# Nanobody substitutions against a cyanobacterial ubiquitin-like protein

The target is a ubiquitin-like domain-containing protein from Cyanophyceae.

Target sequence: MSGSISLVIRSADQTRKASVTLPKNLSVEELVQATQQRWNLPNKTSYAVRVERTGQQLDPGTTLGTVGVMENDVLEVYPILEAG

Starting nanobody, numbered sequentially: QVQLVESGGGLVQAGGSLRLSCAASGSIRDILRNGWYRQAPGKQRELVAAINSGGTTRYADSVKGRFTISRGNAKNTVYLQMNSLSVEDTAVYYCAAIVLHETDDPYVDVWNFYWGQGTQVTVSS

In silico complex, binder last:
């Protein structure tokens, strides 16, 4: 419950990755915000997270511990296209 | 390695205030996010407040307007000002950080999460 999980986070353009150990109660939204800031991703663009193994897009309101990611999963952070 | 050390906990009467401090030391390139969490007896540890490196803050609904997280940038120090305390705020409070570490590969980051040892806050009626 206060545990952590180790993951790999990869950028949309695949030029960056991070090996991370994060708290299981970190929200997906918080992960995206940290990633956007660290990699200086555009502020005007919305980003989502996908598990590479399953293809599942993660709900921003959920936490890493509840969303079904496994140790050493690769999470891809990618831009979401706005309608239009 | 990284160590987080909390201070400022203790016993306080309802309606009172406390200021918690957390100092981070060790091999740190940057701190991507500081947080304060708390765990009351019989409950799960919950996020109370967080601040990212850009200064954006987040608070649990139960503490909004009463608690303020802030950062003293010069010394890798973060504070939690707790006002208008009630018995329901009684818990062990933990400082936490997501730390960016130096690596030999400029295209690969390492982020590790660290907890402090916790400090007891007890609010008496």
């Amino acid at each position: 419950m206060s545990g952590s999980i180790s993951l790999v986070i990869r950028s949309a353009d695949q030029t960056r990755k991070a090996s991370v150990t994060l708290p299981k109660n970190l929200s997906v939204e918080e992960l995206v915000q940290a990633t956007q800031q660290r990699w200086n991703l555009p502020n005007k663009t919305s980003y989502a997270v996908r598990v590479e193994r399953t293809g599942q897009q993660l709900d921003p309101g959920t936490t890493l511990g509840t969303v079904g990611v496994m140790e050493n999963d690769v999470l891809e952070v990618y831009p979401i296209l706005e309608a239009g | 390695q990284v160590q987080l050390v909390e201070s400022g906990g203790g016993l306080v009467q309802a309606g009172g205030s406390l200021r918690l401090s957390c100092a981070a030391s060790g091999s740190i390139r940057d701190i991507l996010r500081n947080g304060w969490y708390r765990q009351a007896p019989g409950k799960q540890r919950e996020l109370v407040a967080a601040i990212n490196s850009g200064g954006t803050t987040r608070y649990a609904d139960s503490v909004k307007g009463r608690f303020t997280i802030s950062r003293g940038n010069a010394k890798n120090t973060v504070y939690l000002q707790m006002n208008s305390l009630s018995v329901e705020d009684t818990a062990v409070y933990y400082c936490a950080a997501i730390v960016l570490h130096e690596t030999d590969d400029p295209y690969v980051d390492v982020w590790n999460f660290y907890w402090g040892q916790g400090t007891q806050v007890t609010v008496s009626s």

All structures and binding outcomes here are computational predictions, and none has been measured.

## R33N and G54T

Problem: How does the nanobody fare with R33N in CDR1 and G54T in CDR2?

Solution: The pair is predicted to be very damaging. Losing Arg33's packing against target Leu26 and salt bridge to Glu30 may be responsible, but the mutant cannot be placed reliably on the target.

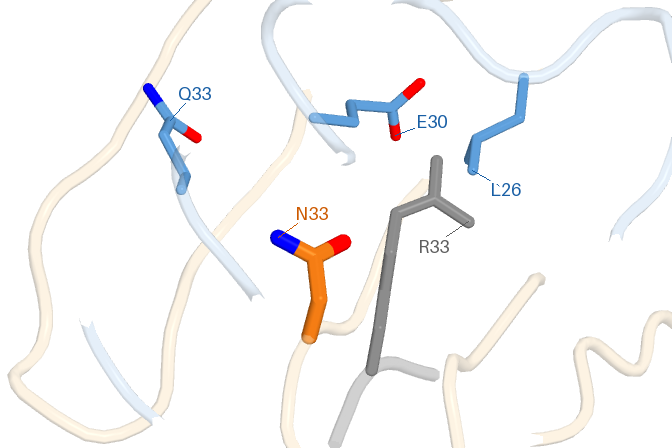
R33N beside target Leu26, Glu30 and Gln33, with the old side chain gray, the new orange and the target's residues blue. Only one of the repeated predictions is pictured each time, with dashes for its possible hydrogen bonds; the text counts only contacts that most of the models share.

## R58N and N112T

Problem: What do R58N in CDR2 and N112T in CDR3 do?

Solution: They are expected to help, and this mutant becomes the parent sequence. Asn58 trades packing and a salt bridge with target Glu30 for a hydrogen bond, while Thr112 loses the hydrogen bond to target Thr21. These contacts do not explain the gain.

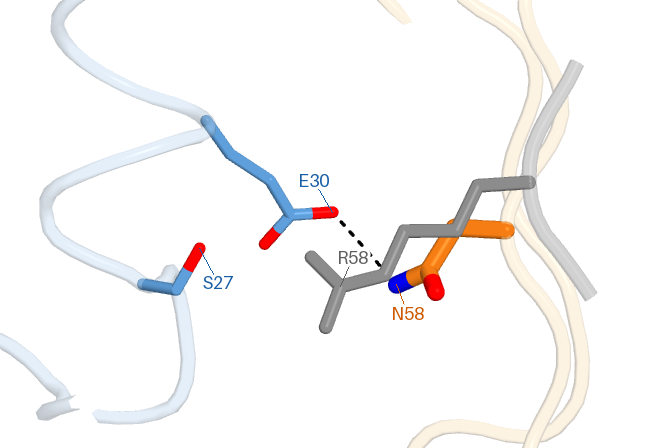
R58N beside target Ser27 and Glu30.

## D104P, V110I and F113E

Problem: What happens when CDR3 takes D104P, V110I and F113E?

Solution: Predicted binding is much weaker. Glu113 keeps its backbone hydrogen bond to target Thr21 and gains a bond to Ser4, but loses phenylalanine's packing against Leu22. A charge probably suits this hydrophobic patch poorly. Binder positions 104 and 110 make little or no contact.

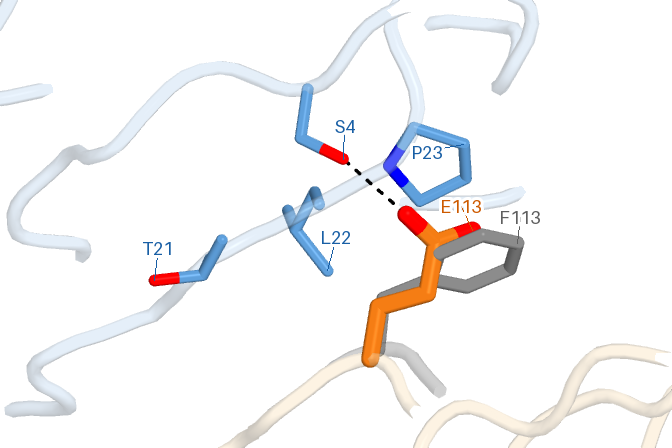
F113E beside target Ser4, Thr21, Leu22 and Pro23.

## R33S, N52Y and G54S

Problem: How does R33S combine with N52Y and G54S in CDR2?

Solution: The combination is expected to hurt. Tyr52 lies against target Gln33 and Gln37, and Ser54 hydrogen-bonds to the latter. These gains apparently cannot offset the losses, which include Arg33's hold on target Leu26 and Glu30.

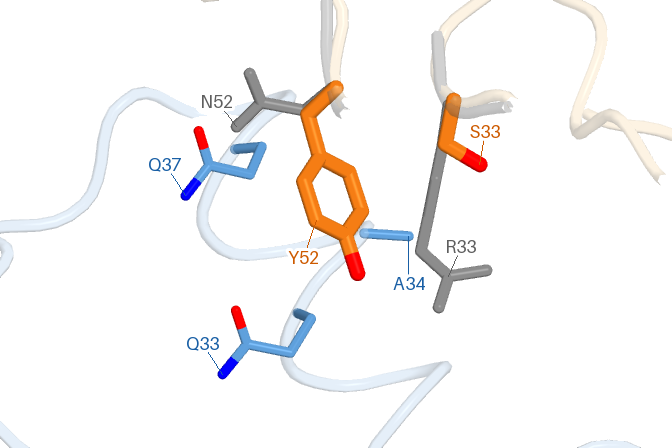
N52Y and R33S with target Gln33, Ala34 and Gln37, the old binder overlaid on the new pose.

## R29S, N58R and D109E

Problem: What follows from R29S, N58R and D109E, one in each CDR?

Solution: The mutant is less likely to bind, by the model. Ser29 removes a positive charge near target Arg38, and Arg58 meets target Gln33 instead of Glu30. Glu109 retains the salt bridge to target Arg38 but loses packing there and the hydrogen bond to Trp39. No single substitution can be blamed.

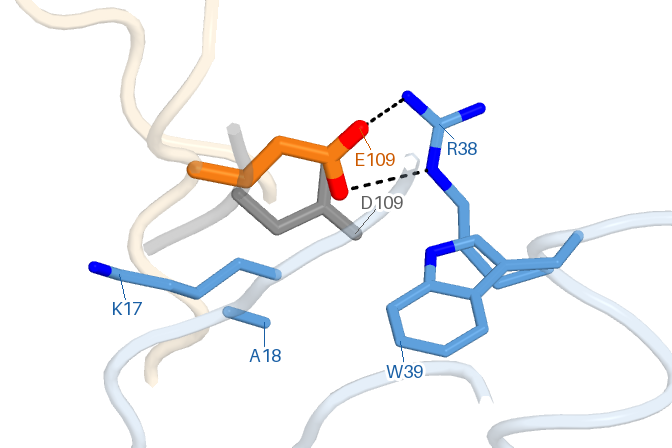
D109E beside target Lys17, Ala18, Arg38 and Trp39.

## L100Y and T112A

Problem: What is the effect of L100Y and T112A in CDR3?

Solution: They are expected to hurt badly. In the parent sequence, Leu100 rests against target Arg38 and Thr112 grazes target Thr21. The mutant has no dependable modelled pose, so contacts cannot settle the cause.

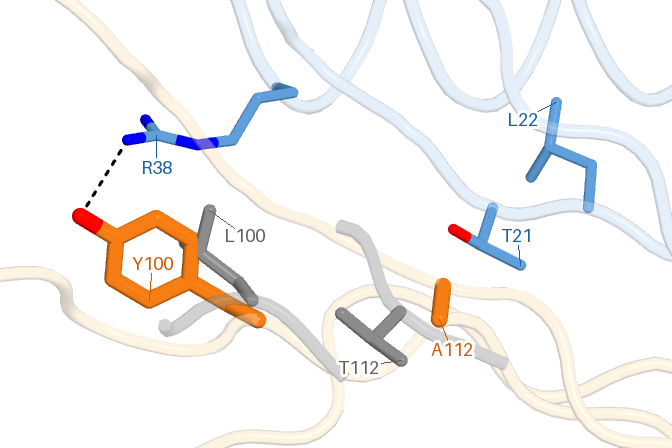
L100Y and T112A with target Thr21, Leu22 and Arg38.

## R33W, N58R and T112N

Problem: What if R33W accompanies the reversions N58R and T112N?

Solution: This mutant is predicted to bind more tightly and becomes the parent sequence. Trp33 gives up a salt bridge but covers target Pro23, Leu26 and Glu30, suggesting that a broad ring suits this partly hydrophobic surface. Arg58 regains its salt bridge to target Glu30, while Asn112 only brushes target Thr21. R33W is now the sole difference from the start, so it earns the credit for the gain over that design.

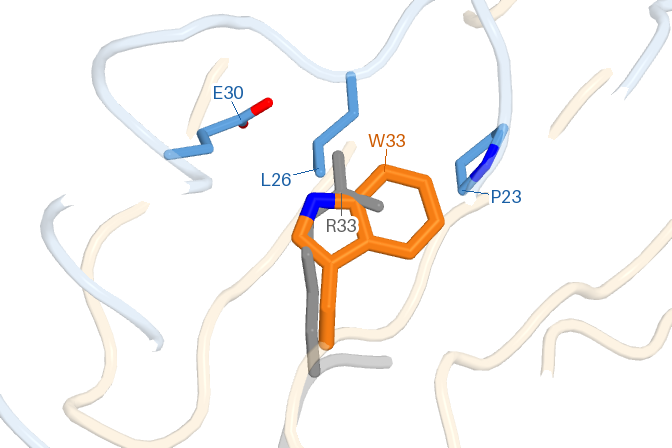
R33W beside target Pro23, Leu26 and Glu30.

## R58Y, V108A and D109E

Problem: How does R58Y fare with V108A and D109E in CDR3?

Solution: The model makes binding far less likely. Tyr58 forfeits the salt bridge to target Glu30 and a hydrogen bond to the Asn25 backbone, and the smaller Ala108 scarcely reaches target Lys17. Glu109's added hydrogen bond to target Trp39 seems insufficient compensation.

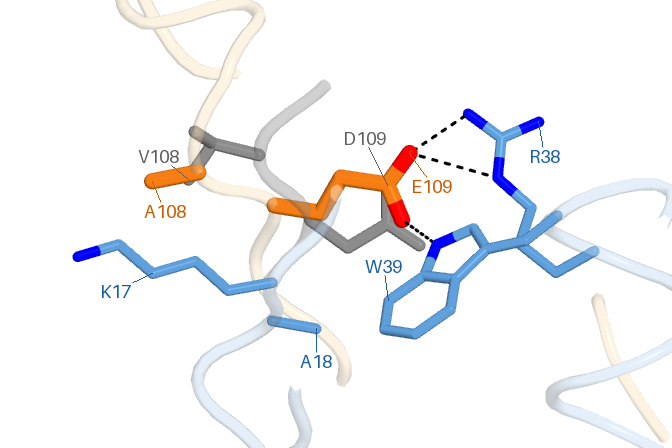
D109E and V108A with target Lys17, Ala18, Arg38 and Trp39.

## R58N and L100F

Problem: What does R58N do when paired with L100F?

Solution: Much weaker binding is predicted. Asn58 nearly loses contact with target Glu30, while Phe100 meets target Arg38 as leucine does. Since R58N appears in an earlier improvement, either its effect depends on context or Phe100 carries the cost.

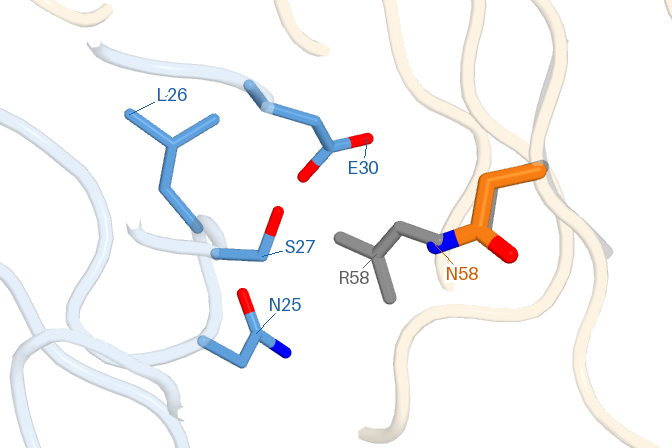
R58N beside target Asn25, Leu26, Ser27 and Glu30.

## T56S and D109E

Problem: What comes of T56S in CDR2 together with D109E?

Solution: The pair is predicted to be advantageous and joins the parent sequence. Ser56, like threonine, only skims target Gln33. Glu109 preserves the backbone bonds to target Lys17 and Ser19 and the salt bridge to Arg38, adding a hydrogen bond to Trp39. Trp33 also gains a hydrogen bond to target Glu30 and packing against Ala34. Glutamate's reach may help here, but D109E also occurs in two poorer mutants and is never tested alone.

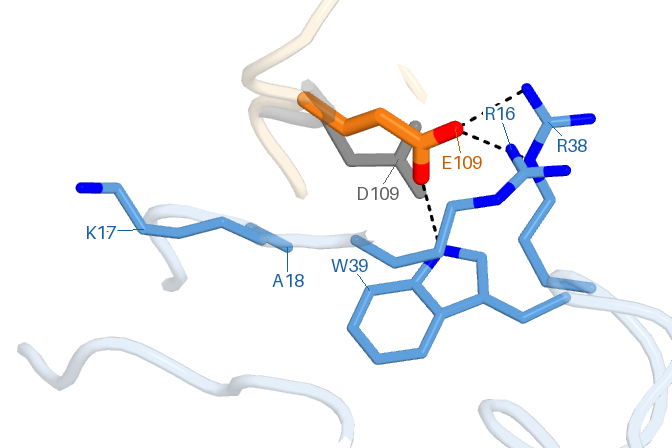
D109E beside target Arg16, Lys17, Ala18, Arg38 and Trp39.

## V108Y and V110T

Problem: How do V108Y and V110T, flanking binder Glu109, affect the design?

Solution: They are predicted to be strongly damaging. Tyr108 adds packing against target Lys17 and Ser19, Thr110 stays peripheral, and Asn52 loses its bond to the backbone of target Gln33. The contacts hardly account for so large a drop.

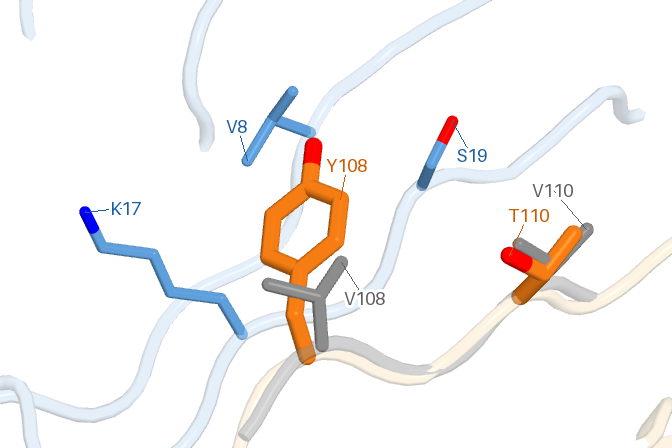
V108Y and V110T with target Val8, Lys17 and Ser19.

## R58Y and L100Y

Problem: What results from introducing two tyrosines, R58Y and L100Y?

Solution: This mutant is predicted to bind far more weakly. Tyr100 gains packing and a hydrogen bond with target Arg38, but Tyr58 gives up arginine's contacts along the target helix at Glu29, Glu30 and Gln33. A neutral ring may be a poor match for that acidic patch.

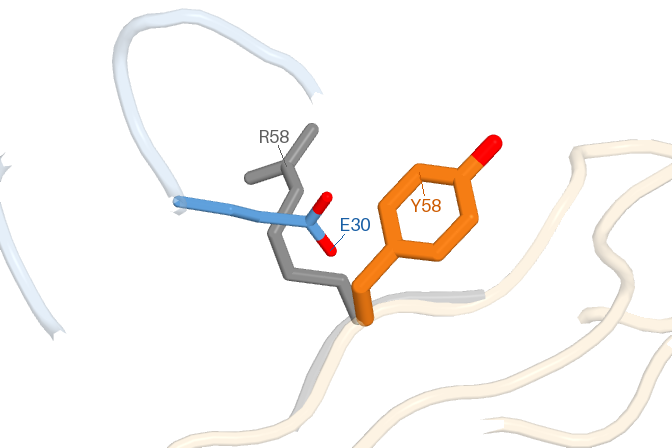
R58Y beside target Glu30, the old binder overlaid on the new pose.

## G54I and N112D

Problem: Which way do G54I and N112D move the prediction?

Solution: They are expected to hurt. Ile54 gains packing against target Gln37, and Asp112 remains marginal at target Thr21. Binder Leu32, Trp33 and Leu47 all lose contacts with the target helix, so added bulk may shift the pose.

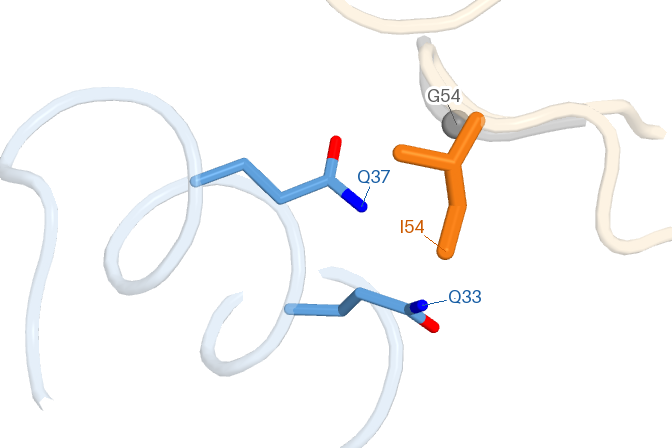
G54I beside target Gln33 and Gln37, the old binder overlaid on the new pose.

## G54V, H101R and V108Y

Problem: What about G54V with H101R and V108Y in CDR3?

Solution: Modelled binding weakens. Val54 meets target Gln37 and Tyr108 meets target Lys17 and Ser19, while position 101 still makes no lasting contact. The helix contacts lost with Ile54 disappear again, hinting that glycine fits better.

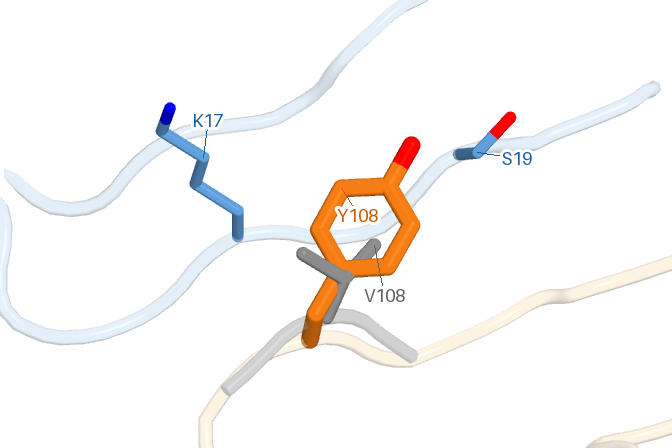
V108Y beside target Lys17 and Ser19.

## A50Y and L100E

Problem: How does the binder respond to A50Y in CDR2 plus L100E?

Solution: It is much less likely to bind, by the model. Tyr50 gains packing against target Glu30, and Glu100 forms a salt bridge with target Arg38. However, Trp33 and Asn52 each lose a hydrogen bond to the helix, perhaps because tyrosine crowds its neighbors.

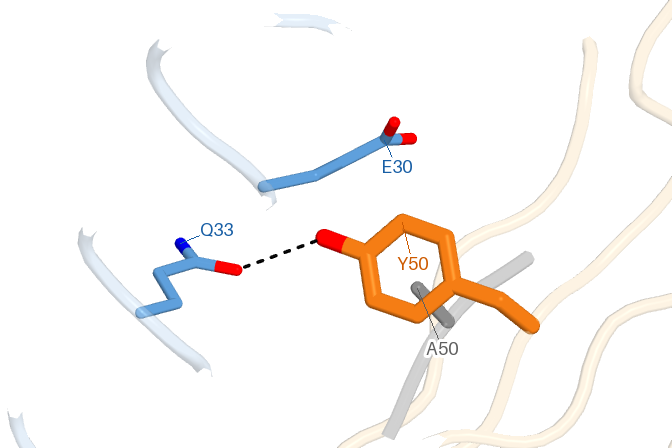
A50Y beside target Glu30 and Gln33.

## L32D and F113L

Problem: What changes with L32D in CDR1 and F113L?

Solution: A large loss of affinity is predicted. Asp32 largely withdraws from target Arg38 despite their opposite charges, and Leu113 keeps target Pro23 but misses Leu22. Lost nonpolar packing at either site could be the cause.

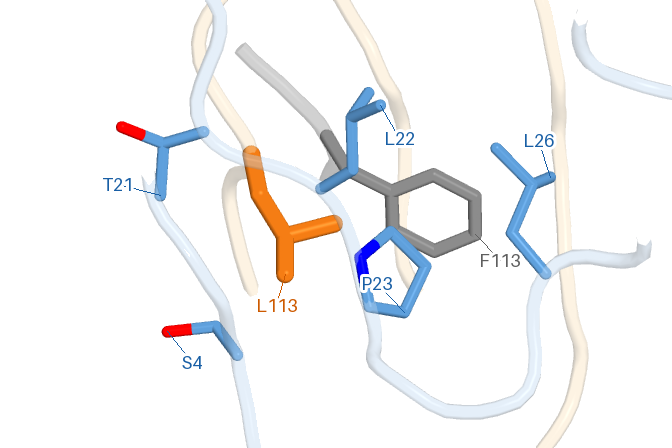
F113L beside target Thr21, Leu22, Pro23 and Leu26.

## R29Q, G54T and E109T

Problem: How do R29Q, G54T and E109T perform together?

Solution: The set is predicted to be damaging. Gln29 removes a likely repulsion from target Arg38, and Thr54 makes no stable contact. Thr109 keeps the backbone pairing but loses the links to target Arg38 and Trp39, plausibly the main cost.

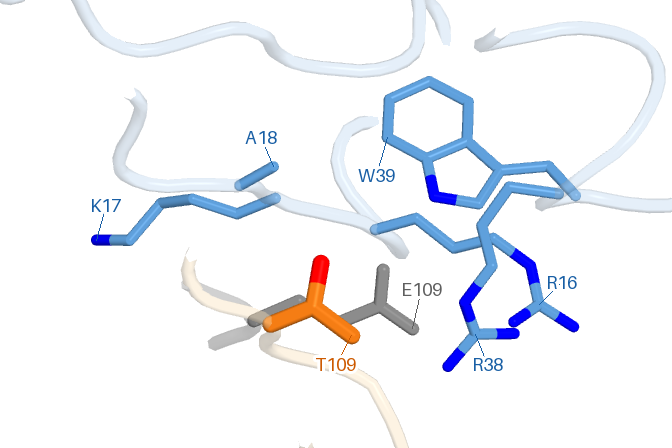
E109T beside target Lys17, Ala18, Arg38 and Trp39.

## N52Y, R58Y and Y107E

Problem: What happens when N52Y and R58Y accompany Y107E in CDR3?

Solution: The mutant is predicted to bind more weakly. Tyr52 spreads along the helix, exchanging hydrogen bonds with target Gln33 for one with Glu30, and position 107 stays peripheral. Losing Arg58's salt bridge and Trp33's packing against target Leu26 and Glu30 may outweigh the new contacts.

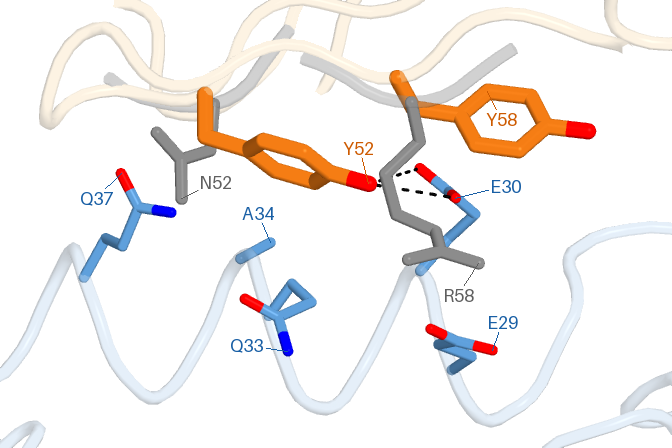
N52Y and R58Y with target Glu29, Glu30, Gln33, Ala34 and Gln37.

## What this target wants from a binder

The best design carries R33W, T56S and D109E and is predicted to bind much more tightly than the start.

Final sequence: QVQLVESGGGLVQAGGSLRLSCAASGSIRDILWNGWYRQAPGKQRELVAAINSGGSTRYADSVKGRFTISRGNAKNTVYLQMNSLSVEDTAVYYCAAIVLHETDDPYVEVWNFYWGQGTQVTVSS

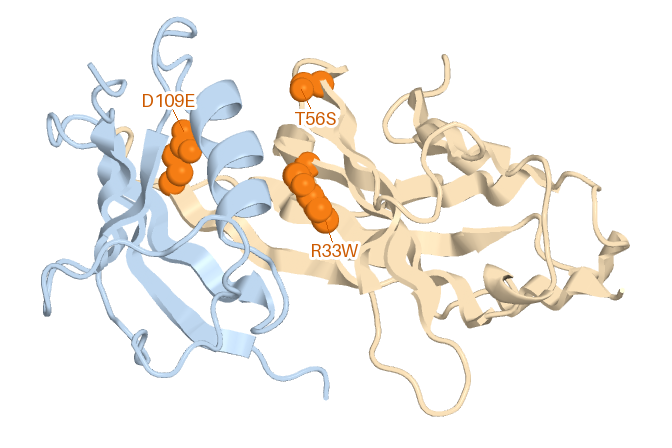
The final complex, with the target pale blue, the binder pale orange and the substituted side chains as orange spheres.

The predictions favor a CDR3 whose residues 109, 111 and 113 pair backbone to backbone with the target strand at Lys17, Ser19 and Thr21. They favor an acid at 109 for target Arg38 and phenylalanine at 113 for target Leu22 and Pro23. Binder Trp111, never varied, packs between strand and helix.

Along the helix, the clearest preference is tryptophan at binder position 33, over target Leu26, Glu30 and Ala34. Alongside it, the model favors Arg58 facing the target's glutamates, Asn52 bonding to target Gln33, and Leu32 against target Arg38.

The predictions discourage enlarging binder Ala50 or Gly54 and replacing Leu100 or Val108, although these substitutions are only tested in combination. New contacts often accompany weaker predicted binding when established ones are lost.